The minibinder discussed here covers a largely polar, charge-rich face of cystatin-A from Lates, made up of a loop near the N-terminus, the start of the helix that follows, and neighbouring strands and loops.

Target sequence: MSGFSPEKLADENVQRICDQAKAEVEKTTSKTYEEFTAVKYKEQSGAGQTFIIKVRVDNWIHLSVYKNPSGKIMLNGVQQDKNKPDSIEPF

Starting binder: MSLLKRLAEMSEEEMEELRRRVERMSAEEVERRVDELVEAARGDPYAREEFEDLREYLRNNPGESVEQRHSQLIFPLRVVRKELRRR

Structure prediction before any mutation:
Amino acid sequence: MSGFSPEKLADENVQRICDQAKAEVEKTTSKTYEEFTAVKYKEQSGAGQTFIIKVRVDNWIHLSVYKNPSGKIMLNGVQQDKNKPDSIEPF
Amino acid sequence: MSLLKRLAEMSEEEMEELRRRVERMSAEEVERRVDELVEAARGDPYAREEFEDLREYLRNNPGESVEQRHSQLIFPLRVVRKELRRR
Repeated sequence: MSGFSPEKLADENVQRICDQAKAEVEKTTSKTYEEFTAVKYKEQSGAGQTFIIKVRVDNWIHLSVYKNPSGKIMLNGVQQDKNKPDSIEPF
Repeated sequence: MSLLKRLAEMSEEEMEELRRRVERMSAEEVERRVDELVEAARGDPYAREEFEDLREYLRNNPGESVEQRHSQLIFPLRVVRKELRRR
């Protein structure tokens, strides 16, 4: 998707977004994660923001998360069984 | 005492003071600090990976704002500190 930013290094704000989505991610994957660390992401801004986030767990997953203008977080999807060098692709 | 051990032992007050100090750094000073972190981490695969990723990112993105650059330095430090304290 050409509307997404270049890949960015994660920061505290993106980690906070991950933390807010964690319970729904665990429900979706039927797993409990001890490590859940954002590493890199792409974002697309509009009225709200869409984040595609590479997250280190025991291996790697990618998250698609929407944050509306009021700051409400909605999990759009999870890609499991990723590898560290896998590129972040919009979904 | 090694740089990683000092990082692991830092209090939250010390981390906040570091954040304020980093806010005052030039891009060149941040790069020097990151080089030092990578060197200090050569015997620790977890820390090395985090700091090498940071170094590569900063080299490829020189035009980012000071605020963004500050956040990108502090977060990896907190990630590594948390891991070192867990061990």

The binder meets this face mainly through helices 4 and 5. Each mutant is built on the best design so far, the reference, and compared with it. All structures and binding changes come from a model's prediction of the interface, not from measurement.

## Mutant 1: L54I/Q68E/V79M

With L54I/Q68E/V79M, predicted affinity falls. In the reference, L54 on helix 4 grazes target L9, Q68 on helix 5 has no lasting partner, and V79, further along, rests against target T37. The mutant cannot be placed reliably, so its contacts are unknown. Methionine may be too long for the spot beside T37, but any of the substitutions could be responsible.

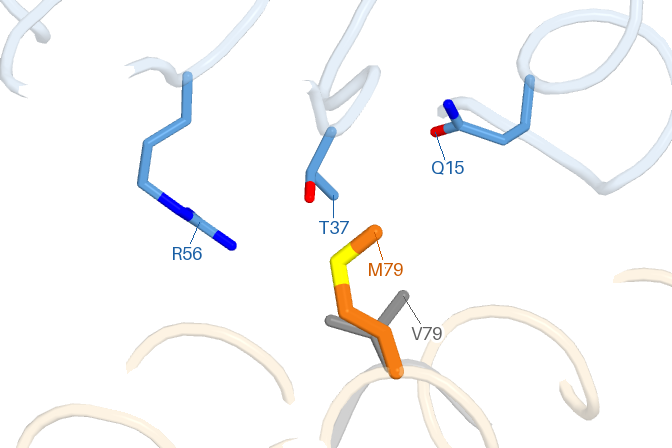
V79M, overlaid on the reference pose near target Q15, T37 and R56, with the old side chain gray, the new one orange and target residues blue. The close-ups each come from a single predicted structure, whose polar contacts are dashed; a bond that most other predictions lack is treated as absent in the text.

## Mutant 2: S71A

S71A leaves predicted binding about the same. The serine, on helix 5, only brushes target D11, and alanine makes no consistent contact, so the hydroxyl seems to contribute little. The reference keeps S71.

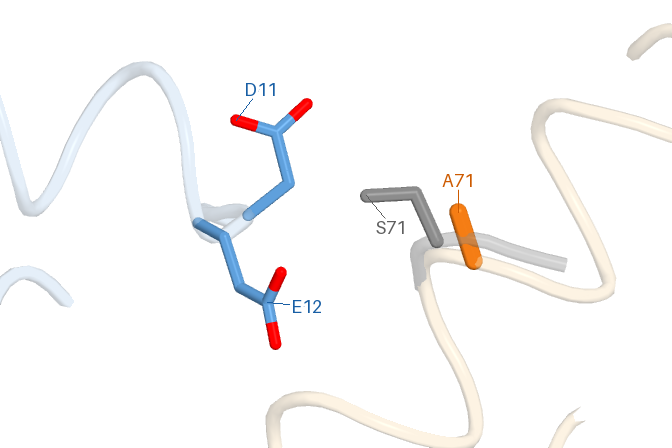
S71A beside target D11 and E12.

## Mutant 3: E50D

E50D is expected to be a far weaker binder. E50 on helix 4 forms a salt bridge with target R56, whereas the mutant has no dependable binding mode. Aspartate keeps the charge but is one methylene shorter, which suggests that reach matters here.

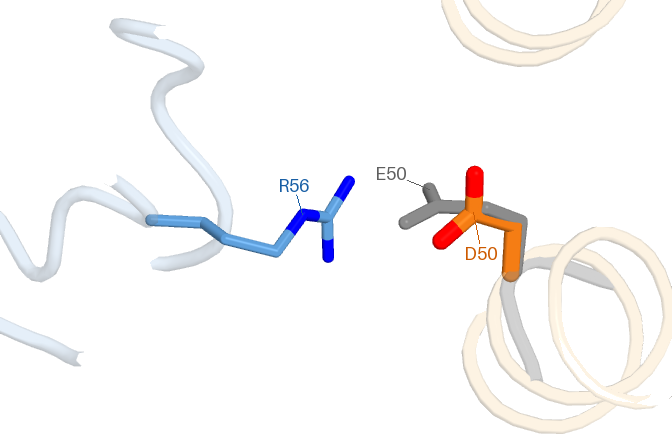
E50D, overlaid on the reference pose by target R56.

## Mutant 4: F75Y

F75Y gives a predicted gain. The phenylalanine on helix 5 lies against target A10, D11, E12 and Q15. Tyrosine keeps that packing and adds hydrogen bonds to target Q15 and the backbone of target A38. The site apparently suits an aromatic ring with a polar tip. This mutant becomes the reference.

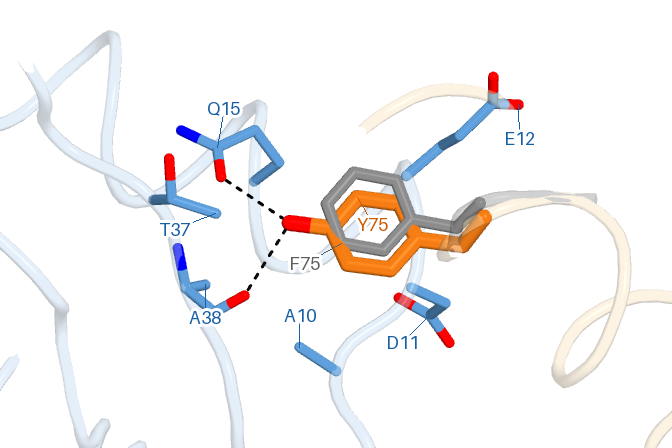
F75Y among target A10, D11, E12, Q15, T37 and A38.

## Mutant 5: Y46F

Y46F is predicted to destabilize the complex severely. Y46 on helix 4 sits against target E35 and R56 and hydrogen-bonds to both. With phenylalanine, the model finds no convincing arrangement. Only the hydroxyl has been removed, so those hydrogen bonds probably matter, and a bare ring seems a poor match for such charged neighbours.

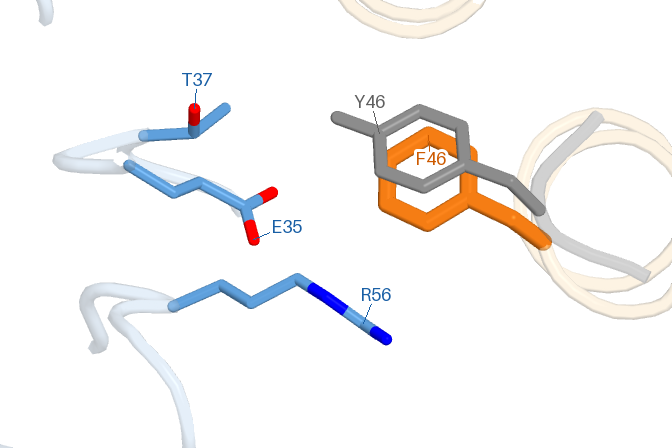
Y46F near target E35, T37 and R56.

## Mutant 6: E49F/Q72L/Y75D

For E49F/Q72L/Y75D, predicted binding is much weaker. In the reference, E49 on helix 4 makes a salt bridge with target K84, Q72 on helix 5 leans on target L9, and Y75 is the hub just described. The mutant's position is uncertain. It gives up a charge pair and the ring and brings an acid to a site by target D11 and E12, but these effects cannot be separated.

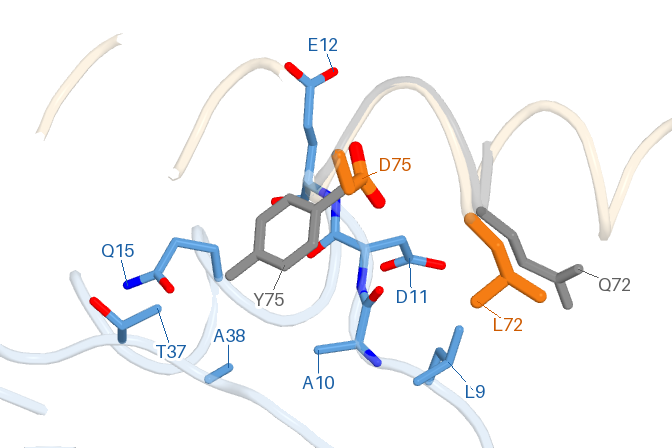
Y75D and Q72L, overlaid on the reference pose near target L9, D11, E12 and Q15.

## Mutant 7: E49S/Y75L/R86T

E49S/Y75L/R86T brings a large predicted loss, and no trustworthy pose. Serine cannot reproduce the salt bridge from E49 to target K84, and leucine lacks the ring and hydroxyl of Y75. R86, at the end of helix 5, only skims target E34 in the reference. Position 75 is a plausible culprit, though it does not change alone.

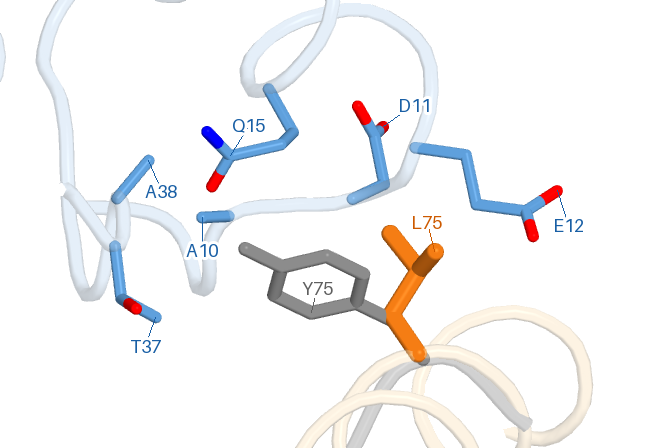
Y75L, overlaid on the reference pose near target A10, E12, Q15 and A38.

## Mutant 8: Q68R

Predicted affinity rises with Q68R. The glutamine has no regular partner, and the arginine makes only glancing contact with target K8, which hardly explains the improvement. Extra positive charge near a loop carrying target E7 and D11 may help. R68 is carried forward.

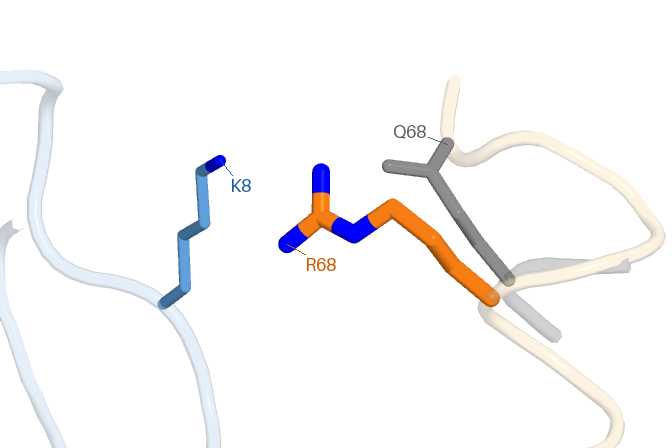
Q68R next to target K8.

## Mutant 9: Y57A

Y57A is expected to be a weaker binder. The tyrosine on helix 4 covers target K8 and L9, while alanine reaches only L9. A broad ring can lie along the hydrocarbon part of a lysine, and losing that contact probably accounts for the drop.

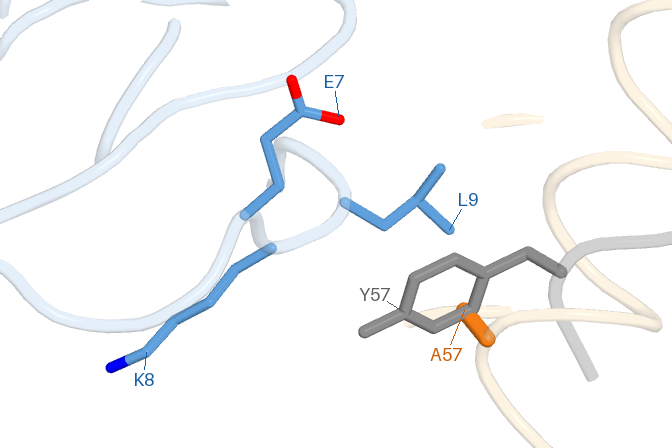
Y57A facing target E7, K8 and L9.

## Mutant 10: V79E

With V79E, predicted affinity falls sharply. Valine offers a compact nonpolar surface to target T37, and the glutamate mutant has no well-defined pose. A longer side chain with a charge that is costly to bury probably fits badly here, consistent with the possible size problem for methionine.

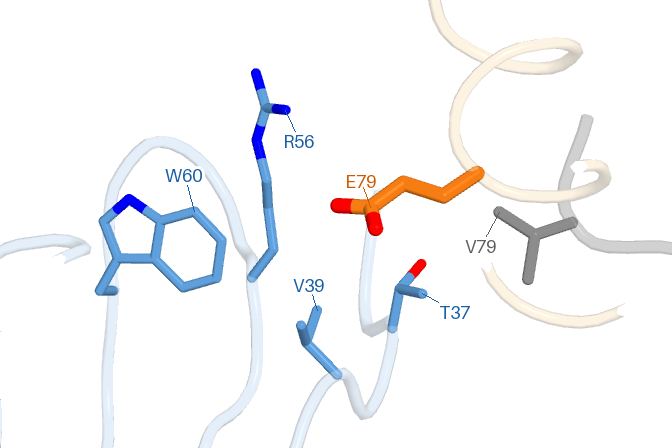
V79E near target T37, V39, R56 and W60.

## Mutant 11: Y75L

Y75L on its own causes a large predicted loss, and the binder is no longer placed with any certainty. Leucine cannot hydrogen-bond to target Q15 or the target A38 backbone. Neither can the original phenylalanine, which nevertheless docks, so the flat ring against target A10 through E12 probably matters as well.

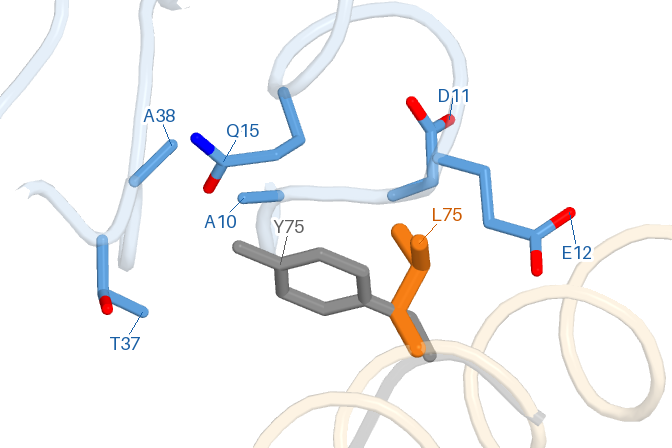
Y75L, overlaid on the reference pose among target A10, D11, E12, Q15, T37 and A38.

## Mutant 12: D44N/S71R/Q72L

D44N/S71R/Q72L is predicted to stabilize the complex. Where serine only brushed target D11, R71 lies against it and forms a salt bridge. Q72 has no persistent contact in the current reference, but L72 settles onto target L9, a natural hydrophobic pairing. Loop position 44 stays out of contact before and after.

Elsewhere, Y46 stops packing against target E35, and binder D53 loses its salt bridge to target K84. The new helix 5 contacts plausibly outweigh these losses, although no single substitution can take the credit. All three enter the reference.

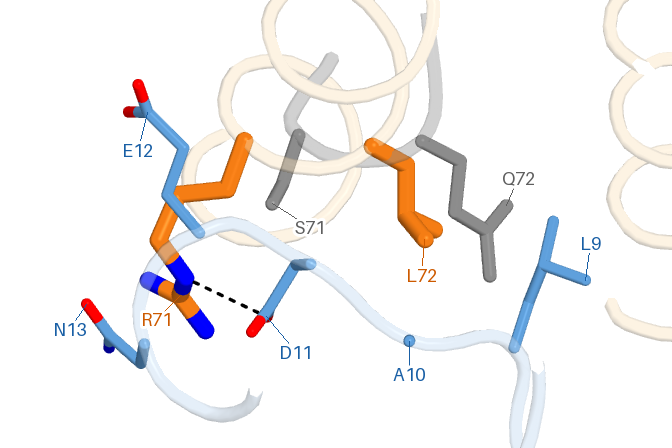
S71R and Q72L along target L9, A10, D11, E12 and N13.

## Mutant 13: D53Y/Y75H/R86K

D53Y/Y75H/R86K makes predicted binding far weaker, leaving the pose unresolved. In the reference, D53 on helix 4 is marginally in touch with target L9, Y75 holds its site between target Q15 and A38, and R86 now forms a salt bridge with target E34. Histidine may be too short to replace tyrosine's hydrogen bonds, but the other substitutions could also be costly.

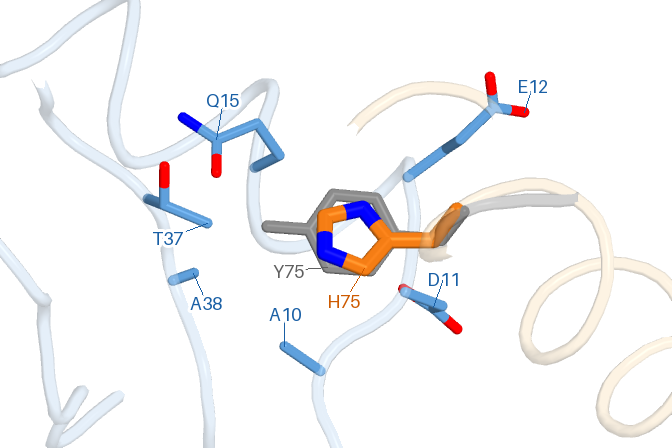
Y75H, overlaid on the reference pose near target A10, E12, Q15 and A38.

## Mutant 14: Y57L

Y57L is predicted to destabilize the complex strongly. The tyrosine lies across target K8 and L9, and the leucine mutant yields no reliable complex. As with alanine, the missing ring is a likely cause. The contacts do not explain why leucine fares worse than alanine, and the two are compared with different references.

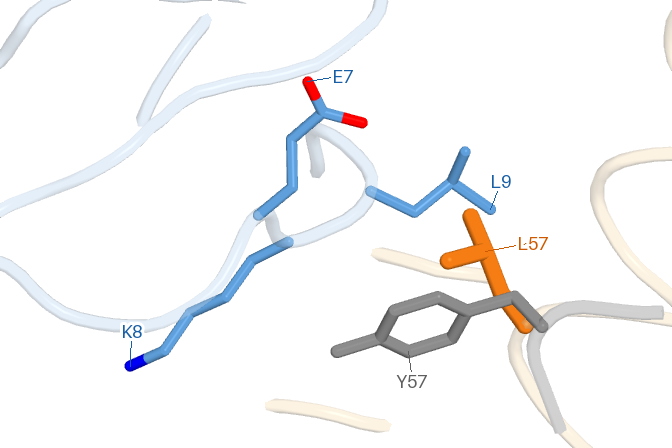
Y57L, overlaid on the reference pose by target E7, K8 and L9.

## Mutant 15: R86K

Predicted affinity drops steeply with R86K. The arginine rests against target E34 and pairs with its charge, whereas lysine pairs with target E35. Salt bridges also disappear between binder R19 and target E12, and between binder E50 and target R56. Arginine's longer reach and broad guanidinium group may help set the binder's position, since keeping the charge is not enough.

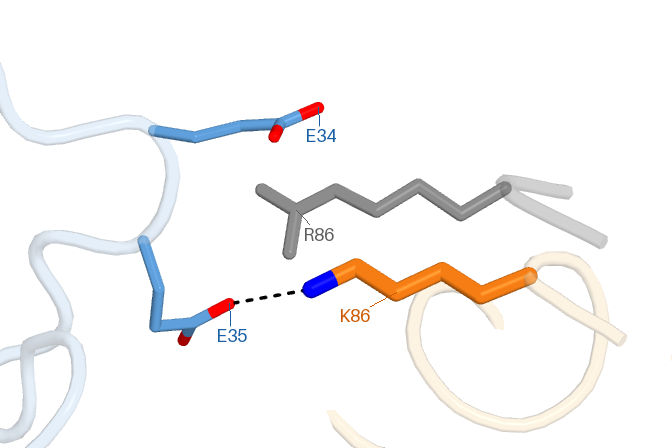
R86K with target E34 and E35.

## Mutant 16: E49K/R71N/L72Q

E49K/R71N/L72Q is expected to be a much weaker binder, and its docking is uncertain. E49K puts a positive charge where the reference pairs with target K84. R71N removes the charge that pairs with target D11, and L72Q makes the partner of target L9 polar. Each could hurt, and their shares are unknown.

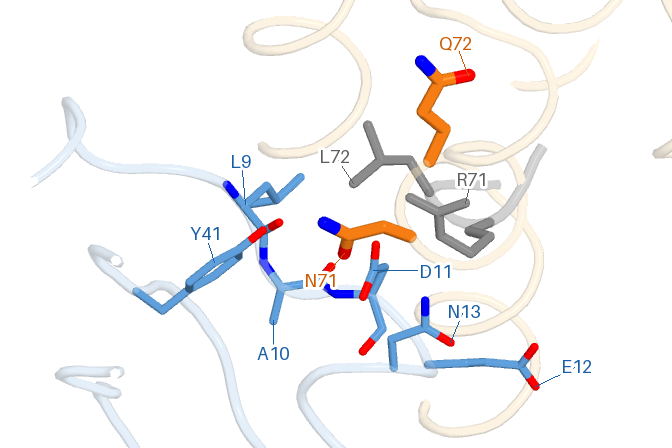
R71N and L72Q, overlaid on the reference pose near target L9, D11 and N13.

## Mutant 17: P76T

P76T produces a predicted gain. Neither proline nor threonine at this helix 5 position keeps up a contact with the target. Elsewhere, L72 gains packing against target D11 and R86 a salt bridge with target E35, while binder R78 loses its salt bridge with target E12. Replacing proline restores a backbone NH, which may let the helix seat itself better. T76 is kept.

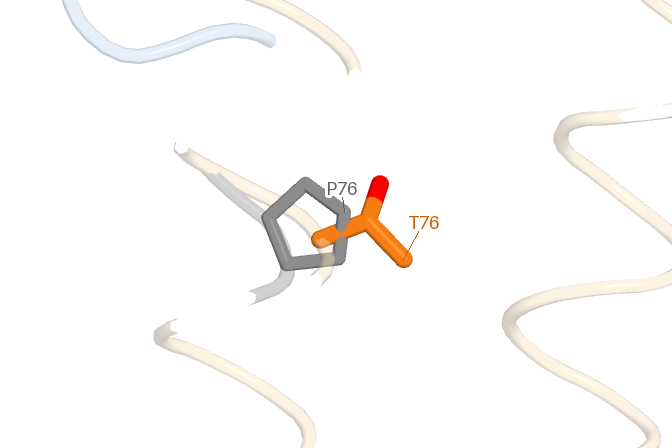
P76T, with no target residue close enough to be drawn.

## What the target wants

The best design overall carries D44N/Q68R/S71R/Q72L/F75Y/P76T. It is expected to be a far stronger binder than the starting design, and its interface is modelled with confidence.

Final binder: MSLLKRLAEMSEEEMEELRRRVERMSAEEVERRVDELVEAARGNPYAREEFEDLREYLRNNPGESVERRHRLLIYTLRVVRKELRRR

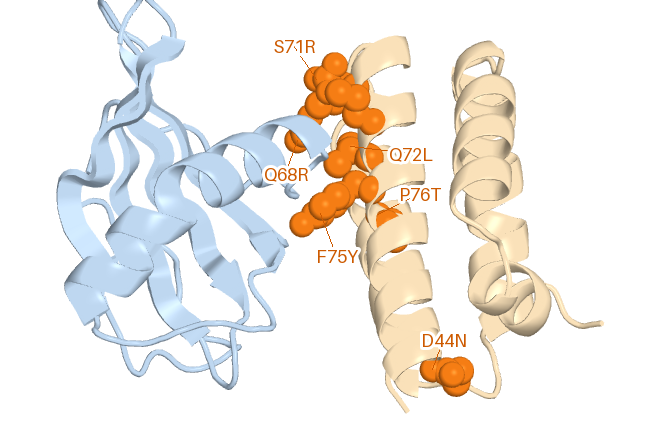
The final complex, with the target pale blue, the binder pale orange and side chains that differ from the start as orange spheres.

The predictions favor a helix 5 anchored by tyrosine at 75, its ring against target A10, D11, E12 and Q15 and its hydroxyl bonded to Q15 and the A38 backbone. Arginines at 68 and 71 suit this acidic stretch: in the final model both form salt bridges with target D11, and R68 also hydrogen-bonds to the target L9 backbone. Nonpolar side chains fill in around them, with L72 on target L9, I74 on target E12 and a compact V79 on target T37. Threonine is preferred to proline at 76, and arginine to lysine at 86, beside target E34 and E35.

On helix 4, the predictions favor tyrosine at 46 for its hydrogen bond to target R56 and tyrosine at 57 to cover target K8 and L9. Glutamate is preferred to aspartate at 50, although its salt bridge is absent from the final model. E49 pairs with target K84, but is only ever changed alongside other positions. From helix 2, R19 pairs with target E12.

The predictions argue against aliphatic replacements for the rings at 57 and 75, and against an acid at 79. They also warn against assuming that a conservative swap is safe, since Y46F, E50D and R86K each bring a large predicted loss.